Mutating a minibinder against an FMN-binding protein

The target is an FMN-binding protein from Pseudobutyrivibrio.

Target sequence: MYLTDLFKYKKMVKEMIVDLPDLNEVKDGVYEGFCDAILVKARIKTTIKDHKIENVELLQHVHEHGEAAEQMIDWINNEKSFDVGMVSGASNSCKVMLKAIENSLKNAVSA

Starting binder sequence: SRAQLEARLQALYHRAFVLIERLNDINMQIAAAEAAGAGQGRRLRRLRRQLAVTERQIRMTMRQTLRVERMLAQ

Here is the predicted structure of the unmutated complex.
């Protein structure tokens, strides 16, 4: 039922914590991450070279009105930084994308 | 008609989603104002009022959506 999924989506994104790693601790490589927040989903490829963001590619974005959030990927690629802010009115999709990036880098951190 | 009910249902789903997005934006602004500390009281009161209004709009939209879903199920 759509309304049930909508409330699960609302709660999941509200409680979602994004904690992106220090890039100096991330091994160079190409990593794929996915975040499923029920009504919004993102699959992202993150390329790290010389401990810097080489490229972030949005491979899949399932959304209802979140297409504006895709601008954040362009901002990340232009600034070579994850600290670019969120697209106003699409904060939930931005958060899901950032979580997908975090997931892509989770196993790339030295330990 | 059934086509009209289906179009109304999609409009209600769209409205509910937009209201949830607005709710998150308001909550993020509240968190930012709380983190900023002193001098934010007027801003926080305004944001909390907007939050309450948005929450009421979500509840109303949900009731309308459930009604249309039941009509389509008949």
């Amino acid at each position: 039922m759509y309304l049930t999924d909508l409330f699960k989506y609302k709660k999941m994104v509200k409680e979602m914590i994004v904690d992106l790693p220090d890039l100096n601790e991330v091994k160079d490589g190409v990593y794929e991450g996915f975040c499923d927040a029920i009504l919004v989903k993102a699959r992202i490829k993150t390329t790290i070279k010389d401990h810097k963001i080489e490229n972030v590619e949005l491979l899949q974005h399932v959304h209802e009105h979140g297409e504006a959030a895709e601008q954040m990927i362009d901002w990340i690629n232009n600034e070579k930084s994850f600290d670019v802010g969120m697209v106003s009115g699409a904060s939930n999709s931005c958060k899901v994308m950032l979580k997908a990036i975090e997931n892509s880098l989770k196993n790339a951190v030295s330990a | 008609s059934r086509a009209q009910l289906e179009a109304r249902l999609q409009a209600l789903y769209h409205r509910a989603f937009v209201l949830i997005e607005r709710l998150n934006d308001i909550n993020m602004q509240i968190a930012a104002a709380e983190a900023a500390g002193a001098g934010q009281g007027r801003r926080l009161r305004r944001l909390r009022r907007q939050l309450a209004v948005t929450e009421r709009q979500i509840r109303m939209t949900m009731r309308q959506t459930l009604r249309v879903e039941r009509m389509l199920a008949q």

All structures and binding outcomes described here are computed predictions, and none has been measured.

In this model, the first mutation, I20V, appears to leave the binder better at binding the target. Position 20, on the binder's first helix, rests against the target's L6, Y9 and K10 with either side chain. Valine is one carbon smaller, so it may simply fit a tight space more comfortably. V20 is kept.

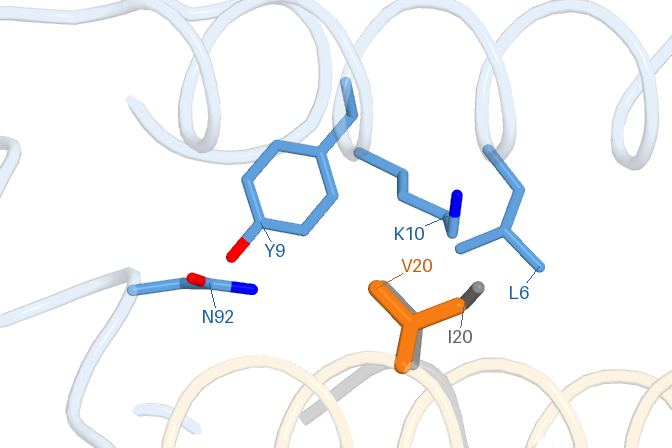
I20V near target residues L6, Y9, K10 and N92, with the old side chain gray, the new one orange and the target's residues blue. Here and below, any dashes link polar atoms that lie close in one sampled model; some don't hold up in repeat predictions, and the text doesn't count them.

The likely effect of adding M62V, on the second helix, is that binding gets stronger. Both methionine and valine touch the target's L3 and F7, so the contacts alone do not explain the gain. A short, branched side chain may give up less freedom on meeting this hydrophobic patch. V62 is carried forward.

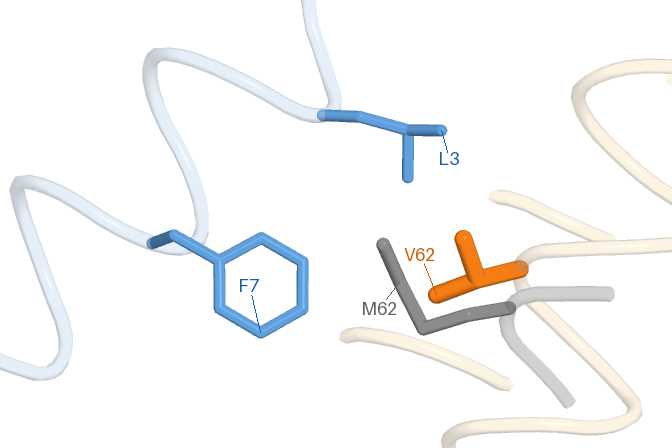
M62V beside the target's L3 and F7.

With F17R, the binder's predicted hold on the target is far looser. The first-helix phenylalanine nestles among the target's L6, Y9, V40 and E64, whereas the arginine candidate cannot be placed reliably. Burying a charge in this largely nonpolar site is probably costly, and F17 stays.

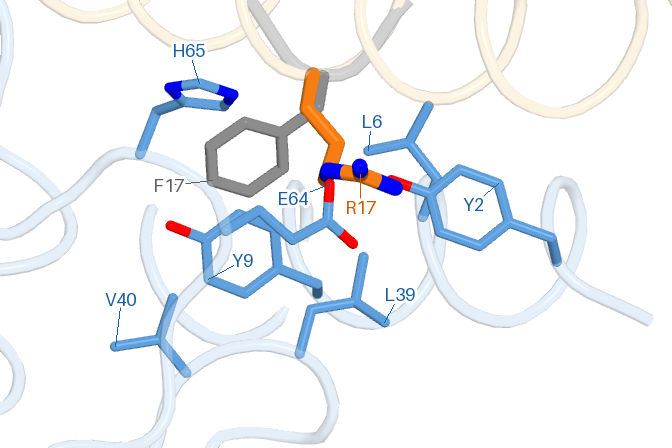
F17R laid onto the earlier design's pose, with the target's Y2, L6, Y9, L39, V40, E64 and H65.

In this model, N27E appears to improve binding. The first-helix asparagine has no consistent partner, while glutamate forms salt bridges with the target's K10 and K14 and lies against K14. Either the charge or the added packing could help, although neighboring hydrogen bonds also rearrange. E27 joins the best design so far.

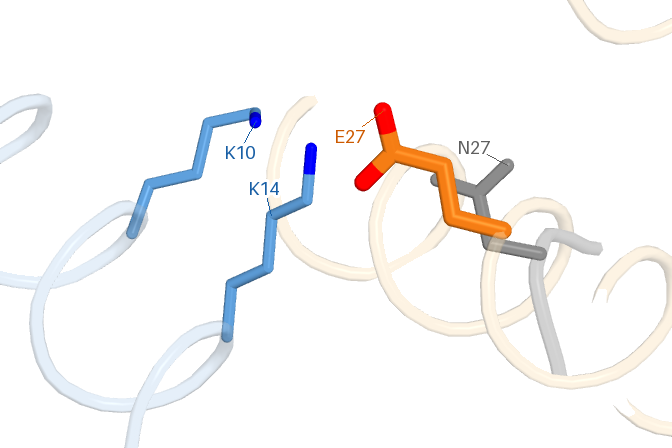
N27E with the target's K10 and K14.

The likely effect of T65I is that binding gets neither stronger nor weaker. Threonine on the second helix already touches the target's L3, as isoleucine does. The extra hydrophobic surface brings no clear benefit, even with the binder's V62 picking up contact with L3, so T65 remains.

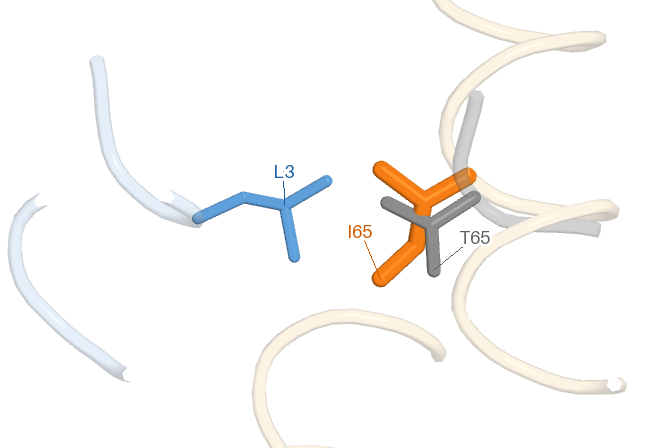
T65I next to the target's L3.

After N24H, the modelled hold is about as tight as before. The first-helix asparagine hydrogen bonds to the target's N92 and the backbone of K10. Histidine bonds to the target's S91 and N92 and reaches V13, but the binder's E27 loses its salt bridge to K10. Gains and losses may cancel, and N24 is retained.

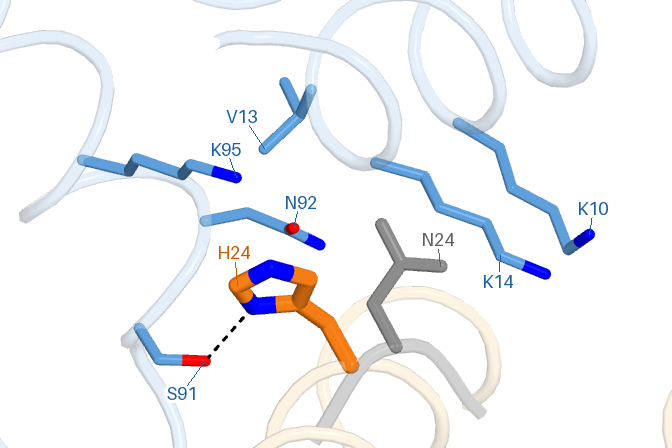
N24H among the target's K10, V13, K14, S91, N92 and K95.

In this model, A16K appears to leave the binder far worse at binding. The first-helix alanine only grazes the target's L3 and L6, and with lysine no dependable bound arrangement emerges. A long, charged side chain probably has neither room nor a partner beside these leucines. The mutation is dropped.

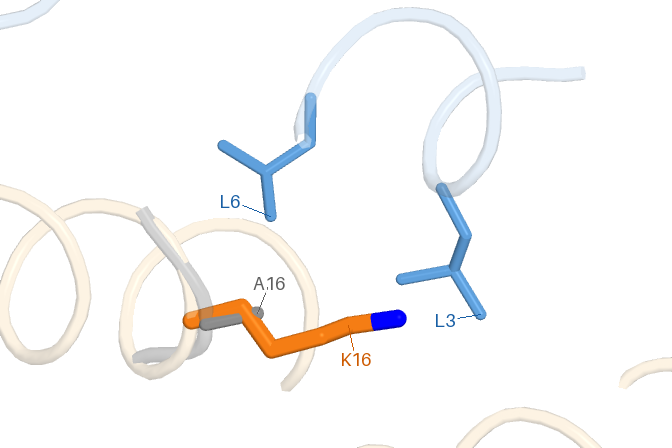
A16K laid onto the earlier design's pose, beside the target's L3 and L6.

The likely effect of A16F is that binding gets much weaker. Phenylalanine suits the target's leucines chemically, yet alanine's light contact again gives way to an uncertain placement. Taken with lysine, this suggests that size is the problem, so a residue with little contact can still be hard to replace. A16 stays.

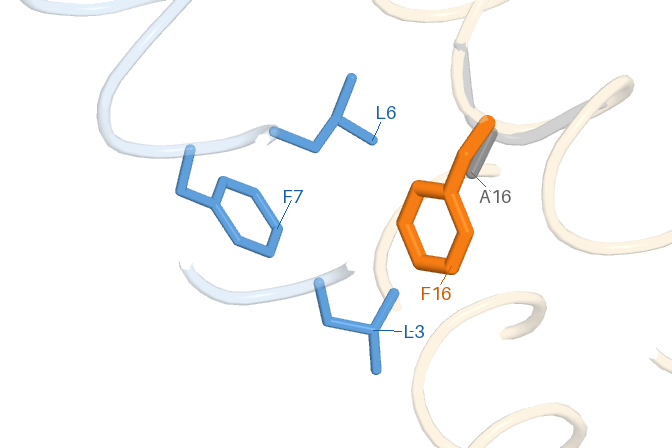
A16F with the target's L3, L6 and F7.

N24Y leaves the predicted hold neither tighter nor looser. Tyrosine trades asparagine's hydrogen bonds for one to the target's K95, and leans on S91 and N92. Among other shifts, the binder's F17 gains contact with the target's H65, while the binder's H14 loses its hydrogen bond there. The exchange seems even, and N24 remains.

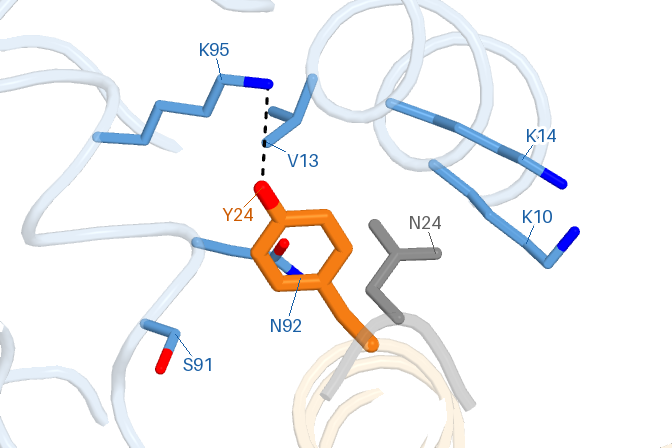
N24Y among the target's K10, V13, K14, S91, N92 and K95.

In this model, V53M appears to make binding no better or worse. Neither valine nor methionine at this second-helix position keeps in touch with the target, which probably explains the indifference. The mutation is not kept.

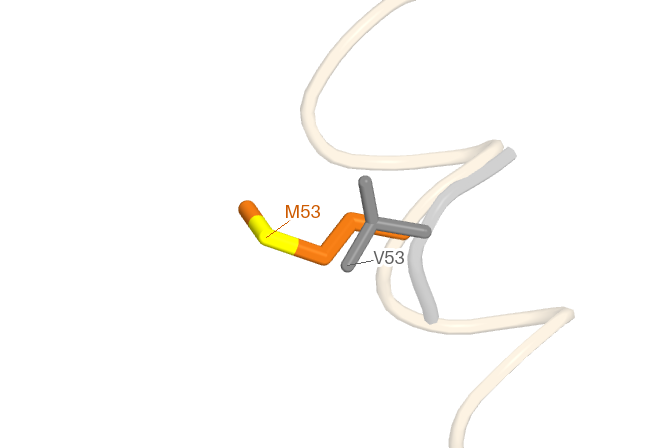
V53M, with no target residue close enough to be drawn.

The likely effect of Y13L is little change in binding. The first-helix tyrosine lies against the target's Y2, and leucine keeps that contact while adding L3. An aromatic ring seems unnecessary here, but with no clear gain, Y13 stays.

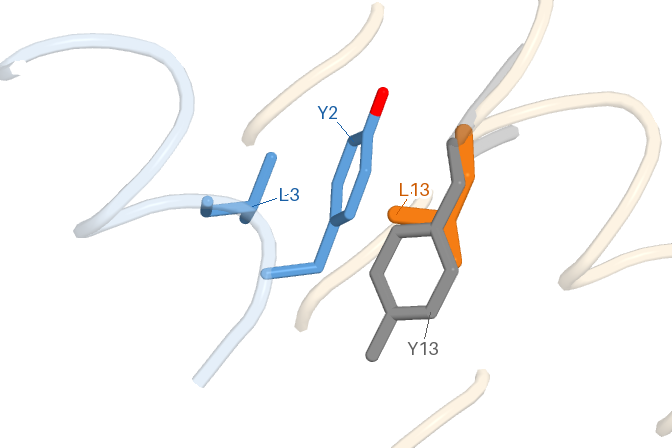
Y13L beside the target's Y2 and L3.

With Y13R, the expected hold is about the same. Arginine still rests on the target's Y2 and adds a backbone hydrogen bond to it. Its long carbon stem may stand in for the ring, leaving the charge near water. Y13 is again retained.

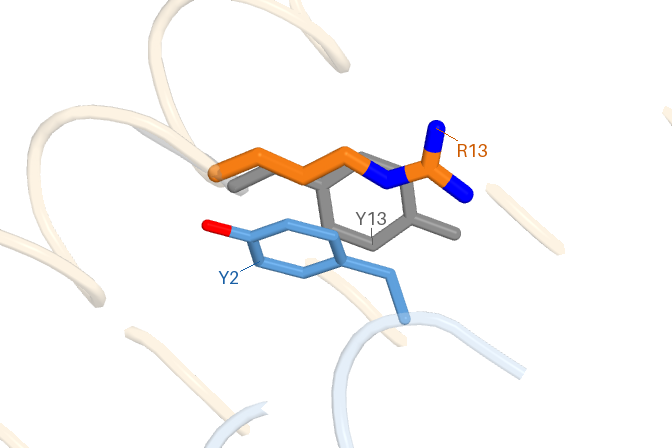
Y13R beside the target's Y2.

In this model, E21K appears to leave the binder far worse at binding. The first-helix glutamate both touches and hydrogen bonds to the target's Y9 and N92. Lysine gives these up for a bond to the backbone of the target's H65. Its side chain cannot accept hydrogen bonds as a carboxylate does, which plausibly accounts for the loss. E21 stays.

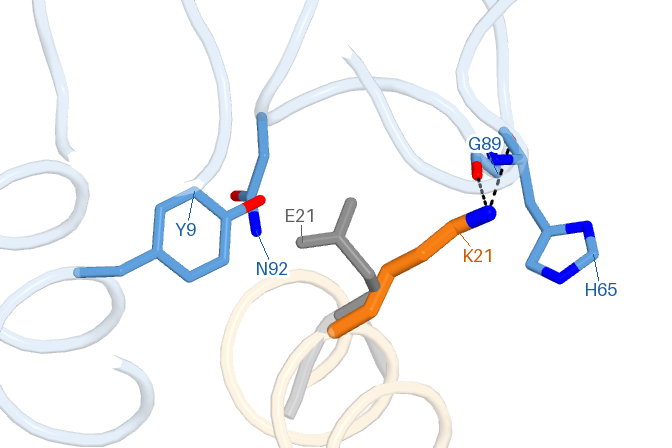
E21K with the target's Y9, H65, G89 and N92.

The likely effect of L66W is that binding gets neither stronger nor weaker. Leucine on the second helix sits against the target's L3, which the larger tryptophan only brushes. More bulk does not ensure more contact, and the candidate is set aside.

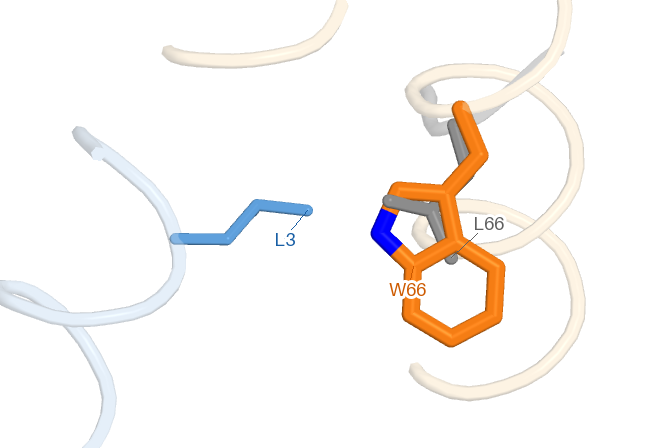
L66W near the target's L3.

L66V leaves the computed hold essentially unchanged. The shorter valine hardly reaches the target's L3. Since both a larger and a smaller side chain loosen this contact without evident cost, it probably contributes little. L66 remains.

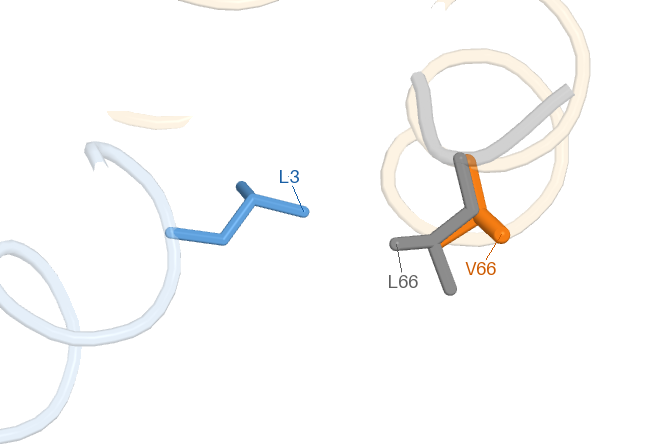
L66V near the target's L3.

In this model, E21Y appears to worsen binding. Tyrosine spreads over the target's H65, G66, A90 and N92 and hydrogen bonds to A90, N92 and S93. However, the link to the target's Y9 disappears, as it does with lysine. The binder's H14 also parts from H65, and its E27 loses the salt bridge to the target's K10. The new contacts apparently cannot compensate, so E21 is kept.

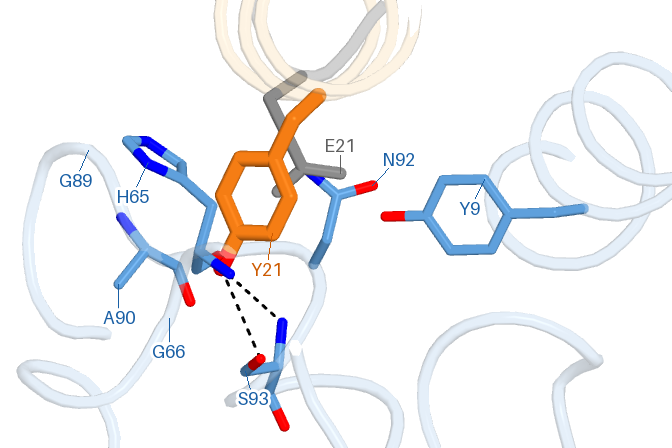
E21Y among the target's Y9, H65, G66, G89, A90, N92 and S93.

The likely effect of V20L is that binding gets weaker. Leucine keeps the target's L6 and K10 but swaps Y9 for F7, while the binder's I58 loses its own contact with F7. Valine outranks both isoleucine and leucine, which suggests limited space. V20 stays.

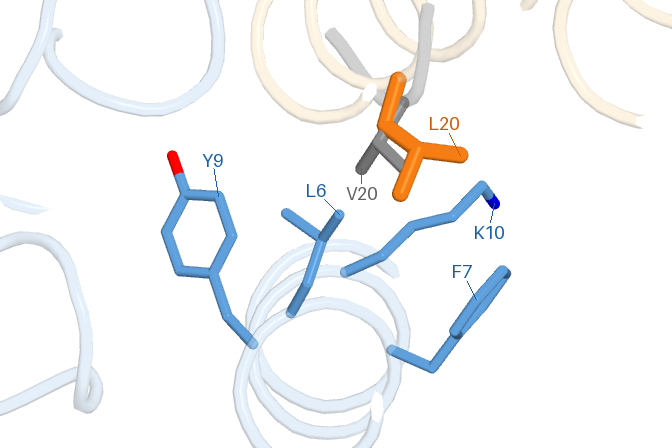
V20L with the target's L6, F7, Y9 and K10.

With L23D, the predicted hold is tighter. The first-helix leucine merely lies against the target's K10, whereas aspartate keeps that contact and adds a salt bridge. Pairing the lysine's charge is a plausible cause, though contacts also shift at the binder's V20, E21 and N24. D23 enters the best design so far.

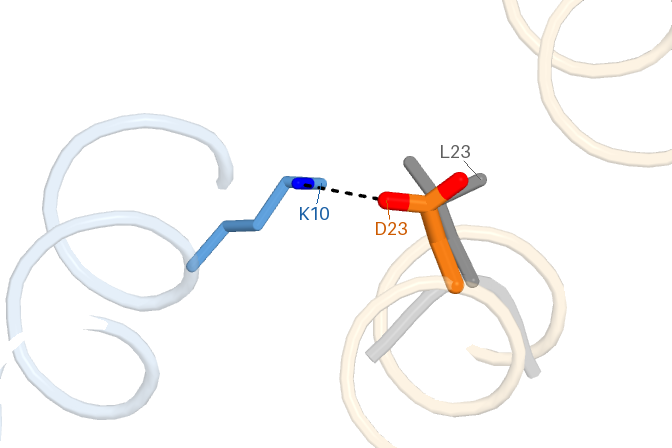
L23D beside the target's K10.

In this model, E27Y appears to leave the binder no better or worse at binding. Tyrosine loses glutamate's salt bridge to the target's K14 but still lies along that lysine. At least with D23 present, touching K14 may matter more than pairing its charge. E27 is retained.

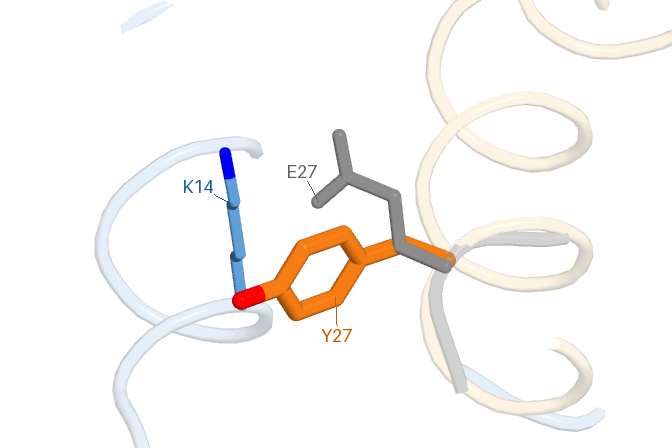
E27Y beside the target's K14.

The best design overall combines I20V, L23D, N27E and M62V. It is predicted to bind far better than the starting design, and its interface is modelled with confidence.

Final binder sequence: SRAQLEARLQALYHRAFVLVERDNDIEMQIAAAEAAGAGQGRRLRRLRRQLAVTERQIRMTVRQTLRVERMLAQ

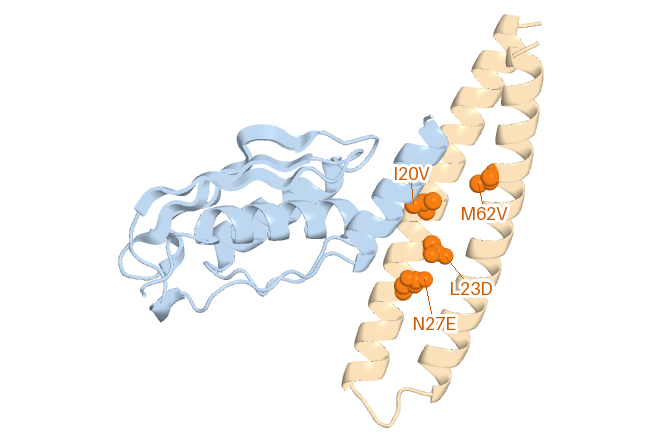
The whole final complex, with the target pale blue, the binder pale orange and side chains that differ from the start as orange spheres.

The predictions favor a binder whose first helix carries most of the interface. At its center they prefer a small alanine at 16, phenylalanine at 17 against the target's L6, Y9, L39 and E64, a compact valine at 20, and glutamate at 21 to hydrogen bond with the target's Y9. Facing the target's lysines, they favor aspartate at 23 for K10, and at 27 a side chain that reaches K14, whether glutamate or tyrosine. On the second helix, valine is preferred to methionine at 62, beside the target's F7.

Binder positions 13, 24, 53, 65 and 66 tolerate the replacements tried without clear gain. The binder's H14, D25, M28 and I58 also touch the target, but their preferences are untested. The predictions argue against bulk at 16, arginine at 17, the larger leucine or isoleucine at 20, and replacements at 21 that abandon the target's Y9, even when they make new contacts nearby.